# Side-chain changes in a minibinder against a DUF7718 domain

The site posed a problem of mixed chemistry: aliphatic and aromatic side chains on several strands and an adjoining helix lay among charged and polar groups, and a binder had to accommodate both kinds of surface. The target was a DUF7718 domain-containing protein from unclassified Elusimicrobiota, and the binder was a helical minibinder of 65 residues.

Target sequence: MKEIAYFRIIDYQNRIRVRFLTFKGRVTEFLIQYETTIGDKWHPVVRYDTSHNRVHRDLLFRNGTKTKEFYGFKDFGSALTFALEDLVSNWKNYFQTFEEVKK

Starting binder: NVVEELKSLLDQIQKVQIIIDIIEEALKEASGDDGEEAYTKMREKYQEKLVDLKRKVYKLLEENQ

Backbone model:
């Protein structure tokens, strides 16, 4: 079983954390997370992961709350692709919502 | 509105390139064969999408000389 872990930098304040495990040519586990820095601390904003052996998305908010959505992917490789496309395309919108949730 | 369409295509190209970079880094970090087939297939998918987007840019510029 192999673990791959690294960051993809978007800019000086924004990055994507990438972590996944492979076994026998398959993705068995992943965590893909958009993070933003505020002050000197990195804050998770959106996380896709496979904890509990299911794909789910957590939206995390500046006020400390979160929401969770589960997805019915048959295969984690496809889910990983979906998660990457979502975060790369939409991180600005996620950041806006992250800051605005208290109304 | 050629300018707005061009900006949209270039933005899409940048997004696809970021995804390709993530996949290429994963292939480098996965030294050995585990998962290589799956990532190679994903890379090919996005490389084809990149070619299609670039072709649309060239067509747009050609039609608006």
């Amino acid at each position: 079983m192999k673990e791959i872990a690294y960051f993809r930098i978007i800019d000086y304040q924004n990055r994507i954390r990438v972590r996944f495990l492979t076994f026998k040519g398959r993705v068995t586990e992943f965590l893909i997370q958009y993070e933003t820095t505020i002050g000197d601390k990195w804050h998770p904003v959106v996380r896709y992961d496979t904890s509990h052996n299911r794909v789910h998305r957590d939206l995390l908010f500046r006020n400390g709350t979160k929401t969770k959505e589960f997805y019915g992917f048959k295969d984690f490789g496809s889910a990983l692709t979906f998660a990457l496309e979502d975060l790369v395309s939409n991180w600005k919108n996620y950041f806006q919502t992250f800051e605005e949730v208290k109304k | 509105n050629v300018v707005e369409e061009l900006k949209s295509l270039l933005d899409q190209i940048q997004k696809v390139q970021i995804i390709i970079d993530i996949i290429e880094e994963a292939l480098k970090e996965a030294s050995g064969d585990d998962g290589e087939e799956a990532y190679t297939k994903m890379r090919e998918k996005y490389q084809e999408k990149l070619v299609d987007l670039k072709r649309k840019v060239y067509k747009l510029l050609e039609e608006n000389q």

All structures and effects on binding were computed, not measured. Each step was made on the baseline, the best design up to that point.

## Step 1: I19R

The predicted affinity conferred by I19R trailed that of the baseline. Ile19, on the binder's first helix, had rested against target Glu85 and Val88, whereas the variant could not be placed with confidence. Arginine might have paired with Glu85, but its length and charge probably suited the surface beside Val88 poorly. Ile19 was retained.

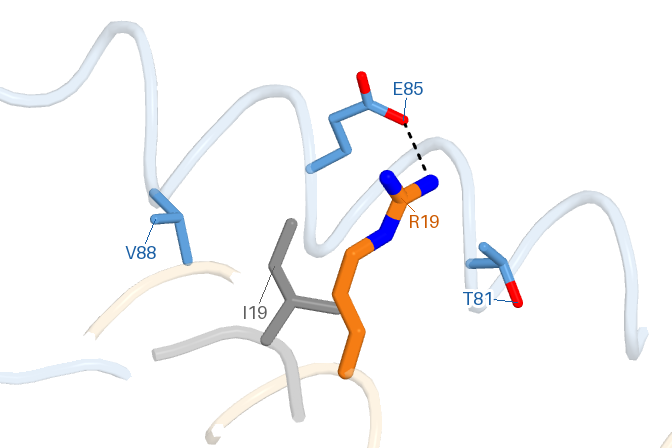
I19R near target Thr81, Glu85 and Val88, with the old side chain gray, the new one orange and target residues blue. Throughout, dashed lines are the polar contacts of just the one model drawn; some don't hold up in repeat predictions, and the text doesn't count them.

## Step 2: Y39I

Here Y39I kept modelled binding roughly steady. Tyr39, on the binder's second helix, had touched target Phe20 and Thr22. Isoleucine kept Phe20 and exchanged Thr22 for Ile4, while binder Met42 reached target Thr81. An aliphatic group apparently could stand in for the ring, but without an advantage it was not adopted.

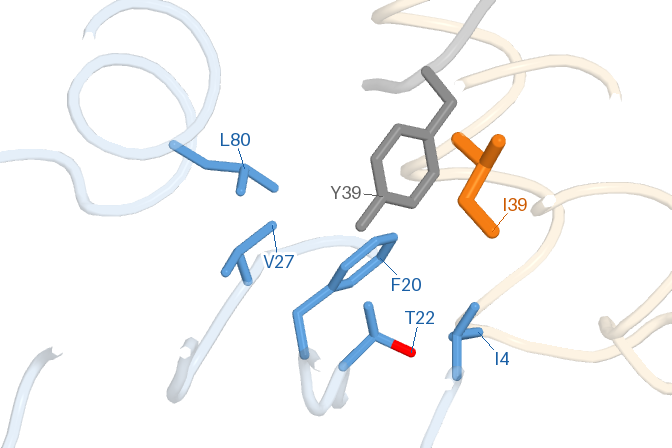
Y39I with target Ile4, Phe20, Thr22, Val27 and Leu80.

## Step 3: E29M

For the E29M variant, the computed verdict was beneficial. Glu29, late in the binder's first helix, had contacted target Ile4. Methionine also reached Tyr6, and its backbone hydrogen-bonded to Lys2. Elsewhere, binder Ile19 gained target Leu84, and binder Met42 gained Leu80 and Thr81. A flexible nonpolar chain plausibly covered this strand better than a carboxylate. E29M entered the baseline.

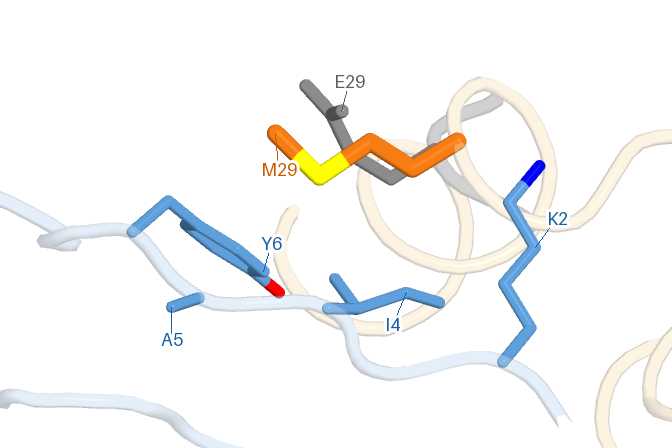
E29M with target Lys2, Ile4, Ala5 and Tyr6.

## Step 4: Y39K

Grafting Y39K onto the baseline greatly loosened its predicted grip. Binder Tyr39 had by now lain against target Ile4, Phe20 and Thr22; with lysine, no reliable pose emerged. Since isoleucine had been tolerated, the likely cause was a charge on a largely nonpolar patch, rather than loss of the ring. Tyr39 stayed.

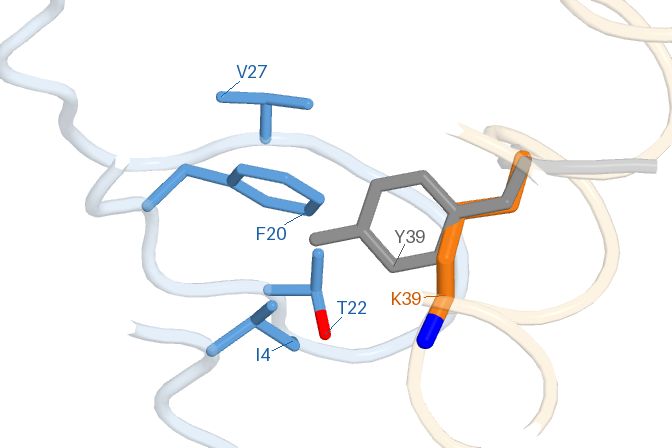
Y39K with target Ile4, Phe20, Thr22 and Val27.

## Step 5: D34W

The binder with D34W was expected to bind about as avidly as the baseline. Asp34, at the start of the binder's second helix, had touched target Phe23 and hydrogen-bonded to the backbones of Met1 and Gly25. In a shifted pose, tryptophan lay against target Arg26 and Asp75. Binder Gln14 gained a hydrogen bond to the backbone of target Ile10, while binder Ile22 and Met29 lost their backbone hydrogen bonds to the target. Gains and losses seemingly cancelled, and the change was set aside.

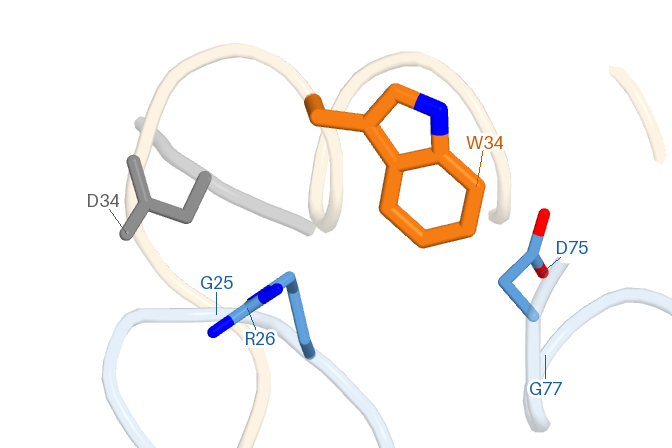
D34W with target Gly25, Arg26, Asp75 and Gly77, the old binder laid onto the new pose.

## Step 6: I19K

The modelled affinity conferred by I19K fell below the baseline's. Binder Ile19 had sat against target Leu84, Glu85 and Val88, and the lysine variant's placement was uncertain. As with arginine, the nearby acid apparently could not compensate for removing a compact hydrophobic group. The baseline stood.

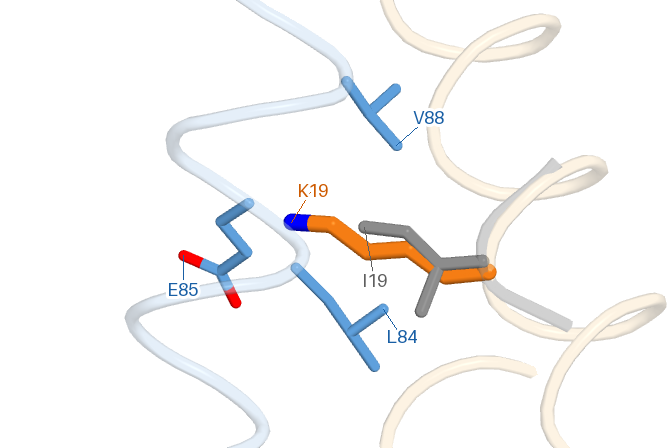
I19K with target Leu84, Glu85 and Val88, the variant laid onto the earlier pose.

## Step 7: I22H

Here I22H sharply lowered predicted binding. Ile22, in the binder's first helix, had contacted target Arg8 and Leu84, with its backbone hydrogen-bonded to Tyr6. Histidine gave no trustworthy complex, perhaps because a flat, polar ring could not reproduce aliphatic packing. The change was discarded.

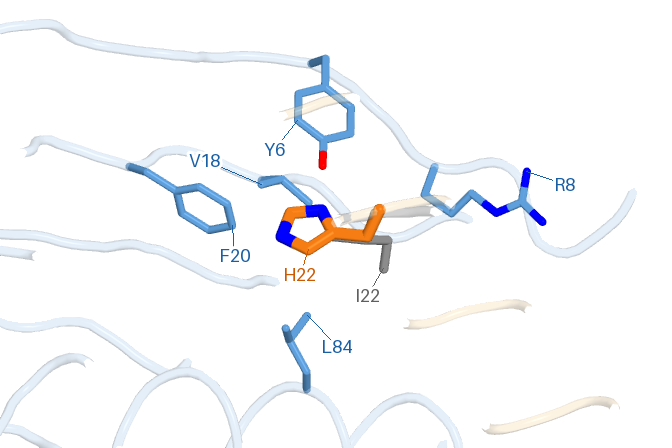
I22H with target Tyr6, Arg8, Val18, Phe20 and Leu84, the variant laid onto the earlier pose.

## Step 8: I22Y+G35D

The computed verdict on I22Y+G35D was strongly detrimental, and the baseline was kept. The binding mode became uncertain. Tyrosine may have crowded the space by target Arg8 and Leu84, while aspartate added charge where binder Gly35, on the second helix, had only grazed target Thr22 and Gly25. The two effects could not be separated.

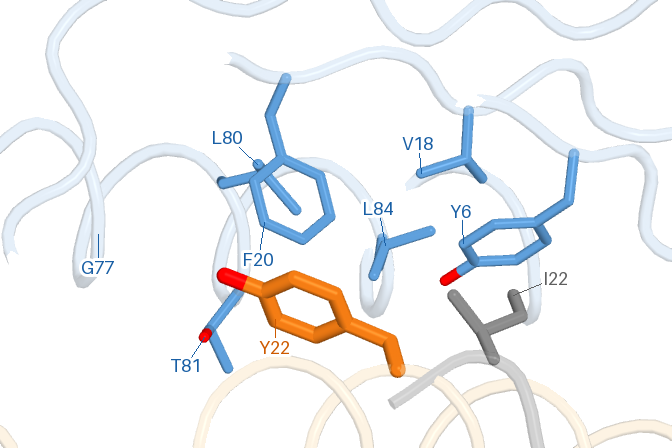
I22Y with target Tyr6, Val18, Phe20, Gly77, Leu80, Thr81 and Leu84.

## Step 9: I19F

Introducing I19F greatly weakened the baseline's modelled grip. No dependable arrangement replaced the packing of binder Ile19 on target Leu84, Glu85 and Val88. Phenylalanine is nonpolar, so charge alone could not explain the losses at this position; all three replacements may simply have been too long or bulky. Isoleucine remained.

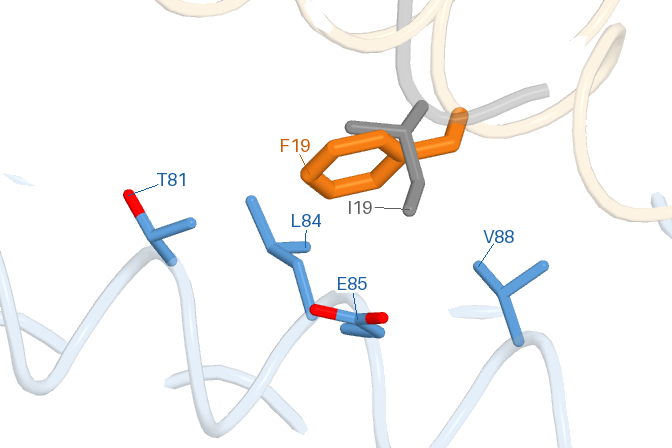
I19F with target Thr81, Leu84, Glu85 and Val88.

## Step 10: D34Q

The binder with D34Q was predicted to bind more avidly than the baseline. Glutamine gave up the aspartate's contacts with target Met1, Phe23 and Gly25 and merely brushed Arg26. As the pose shifted, binder Gln14 hydrogen-bonded to the backbone of target Ile10, and binder Ile18 and Ile23 met target Arg8 and Leu84, respectively. Binder Ile19 lost Leu84, and the backbone bonds from Ile22 and Met29 disappeared. D34W had produced a similar exchange without benefit, so the contacts did not readily explain the gain. D34Q was carried forward.

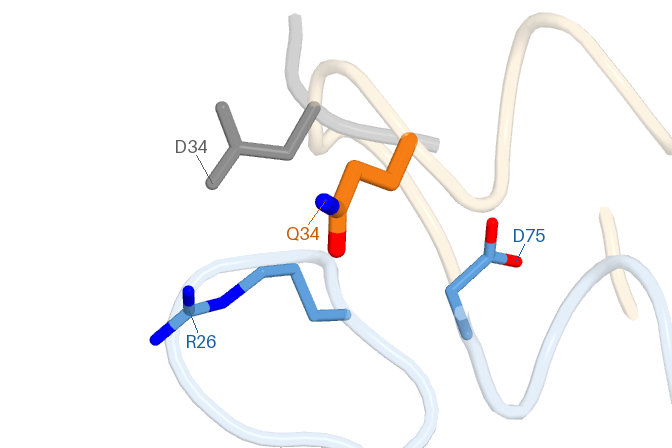
D34Q with target Arg26 and Asp75, the old binder laid onto the new pose.

## Step 11: A30S+Y46W

The computed affinity conferred by A30S+Y46W trailed that of the baseline. Tyr46, on the binder's second helix, had touched and hydrogen-bonded to target Glu85; tryptophan contacted Thr81 and Glu85 without that bond. Binder position 30, on the first helix, stayed peripheral, skimming target Lys2 and Ile4 instead of Gly25 as the pose moved. Indole bulk or serine's lower helix propensity could have been responsible. Neither change was kept.

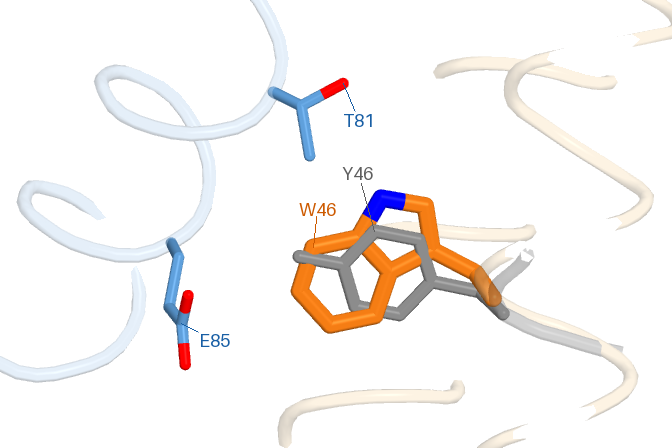
Y46W with target Thr81 and Glu85, the old binder laid onto the new pose.

## Step 12: I18Q

Here I18Q greatly reduced expected binding and was dropped. Ile18, on the binder's first helix, had leaned on target Arg8 and Val88, but the variant lacked a well-defined pose. An amide was probably a poor partner for valine and the aliphatic stem of arginine.

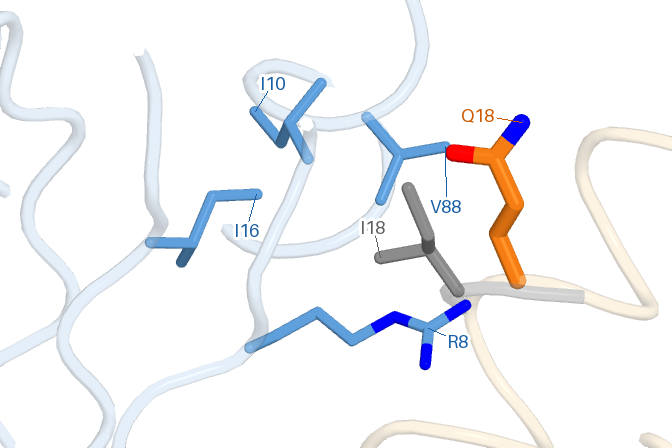
I18Q with target Arg8, Ile10, Ile16 and Val88.

## Step 13: D21E

The D21E variant was predicted to be detrimental. Asp21, on the binder's first helix, had both packed against target Arg8 and formed a salt bridge with it; glutamate kept only the bridge. The pose shifted, and binder Gln14, Ile23 and Lys45 lost their respective links to target Ile10, Leu84 and Glu85. The longer acid may have fitted this baseline's geometry less well, and it was not adopted.

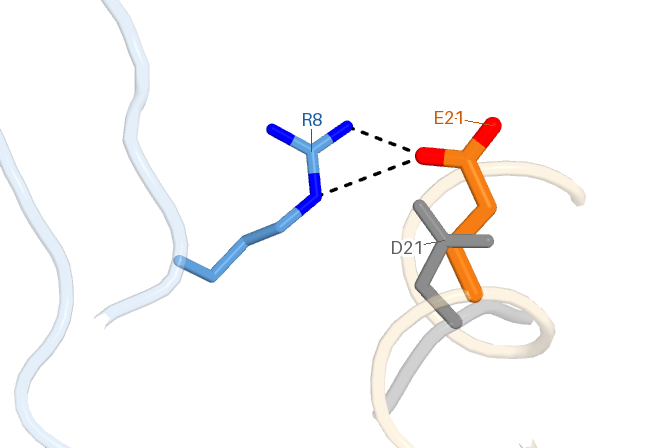
D21E with target Arg8.

## Step 14: K15I+D21L

Grafting K15I+D21L onto the baseline severely loosened its predicted grip. Lys15, on the binder's first helix, had contacted target Val88 and Ser89, and Asp21 had paired with target Arg8. No convincing pose remained. Leucine's inability to form that salt bridge was a plausible cause, although neither change was tested alone. Both were rejected.

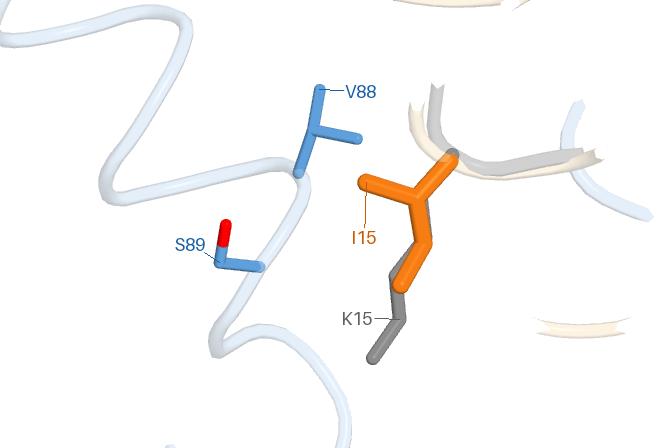
K15I with target Val88 and Ser89, the variant laid onto the earlier pose.

## Step 15: Y46F

With Y46F, the binder was expected to bind more avidly than the baseline. Phenylalanine lost the hydrogen bond to target Glu85 but lay against both Thr81 and Glu85. In a shifted pose, binder Ile19 regained target Leu84, while the backbone of binder Ile22 and the side chain of Met29 engaged target Tyr6. Other contacts, including binder Gln14's hydrogen bond, were lost. A30S+Y46W had rearranged these contacts similarly, so they alone did not explain the gain; the smaller ring may have fitted more easily. Y46F joined the baseline.

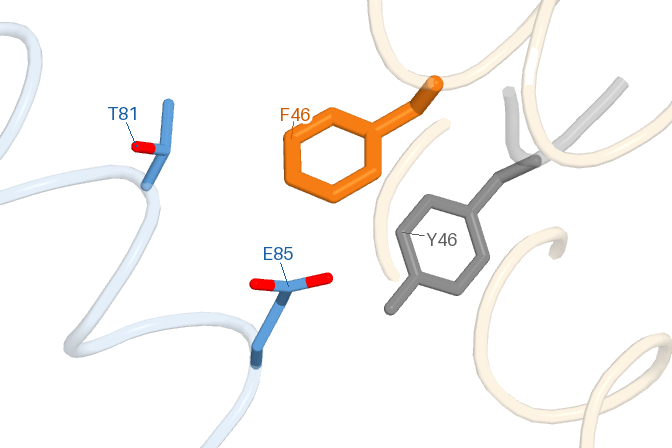
Y46F with target Thr81 and Glu85, the old binder laid onto the new pose.

## Step 16: K15A+E25Q

The predicted affinity conferred by K15A+E25Q exceeded that of the baseline. Alanine still touched target Val88 and Ser89, without lysine's hydrogen bond to the Ser89 backbone. Farther along the first helix, glutamine preserved glutamate's contact with target Tyr6, and binder Ile22 gained target Ile16 and Val18. A shorter side chain or the removal of charge may have allowed closer seating, but neither change could be credited individually. Both were kept.

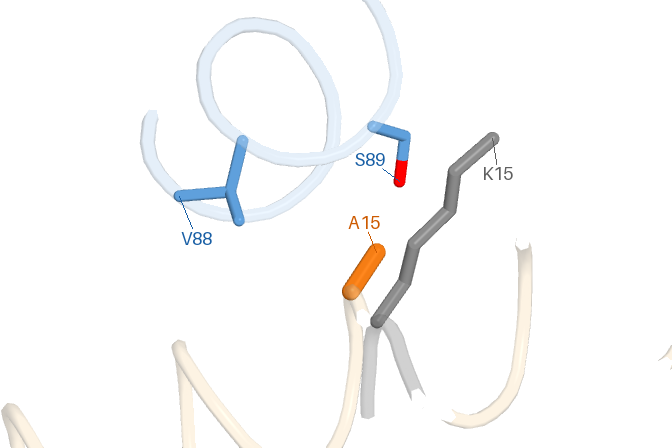
K15A with target Val88 and Ser89.

## Step 17: D21E

Here D21E raised computed binding and was adopted. The salt bridge to target Arg8 persisted, binder Lys49 came against target Glu85, and binder Ile22 lost target Ile16. These small differences offered no clear explanation. The contrast with step 13 suggested that the preferred acid length depended on the surrounding design, which now included Y46F and K15A+E25Q.

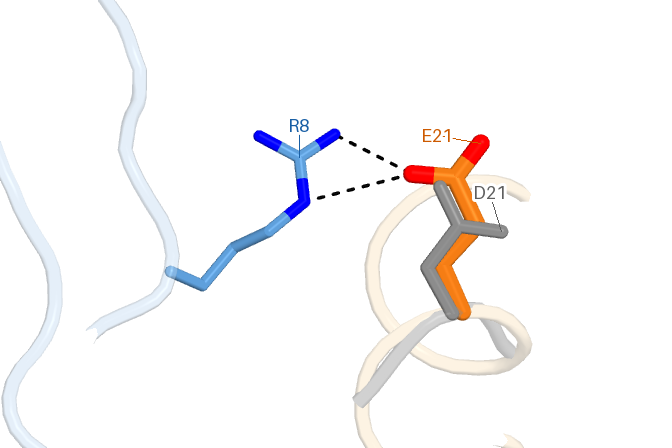
D21E beside target Arg8.

## K15A+D21E+E25Q+E29M+D34Q+Y46F

The best design carried these six changes. It was predicted to bind far better than the starting binder, with a confidently modelled interface.

Final binder: NVVEELKSLLDQIQAVQIIIEIIEQALKMASGDQGEEAYTKMREKFQEKLVDLKRKVYKLLEENQ

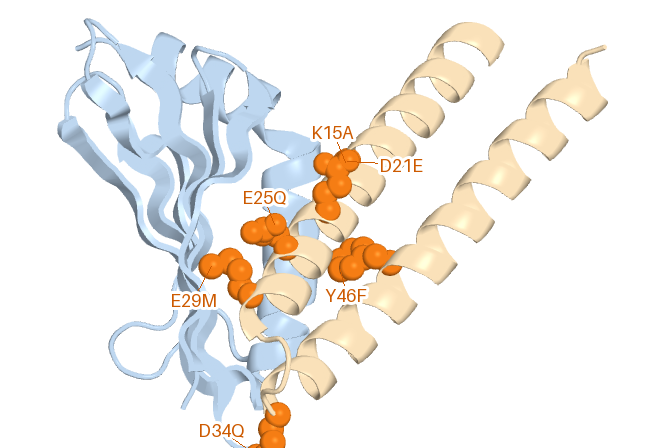
The final complex, with the target pale blue, the binder pale orange and side chains that differ from the start as orange spheres.

The predictions favored an aliphatic core of binder Ile18, Ile19 and Ile22, facing target Arg8, Val18, Phe20, Leu84 and Val88. Around it, they preferred methionine at binder position 29 over target Ile4 and Tyr6, phenylalanine at 46 against Thr81 and Glu85, and tyrosine or isoleucine at 39 beside Phe20. An acid at binder position 21 paired with target Arg8, its best length depending on context. Glutamine was favored at the peripheral position 34, as were binder Ala15 and Gln25 in combination.

The predictions argued against charged, polar or aromatic replacements for the core isoleucines, even where a complementary target charge lay nearby, and against lysine at binder position 39. Tryptophan at 46 and removal of the acid at 21 also warranted caution, although each was examined only alongside another change.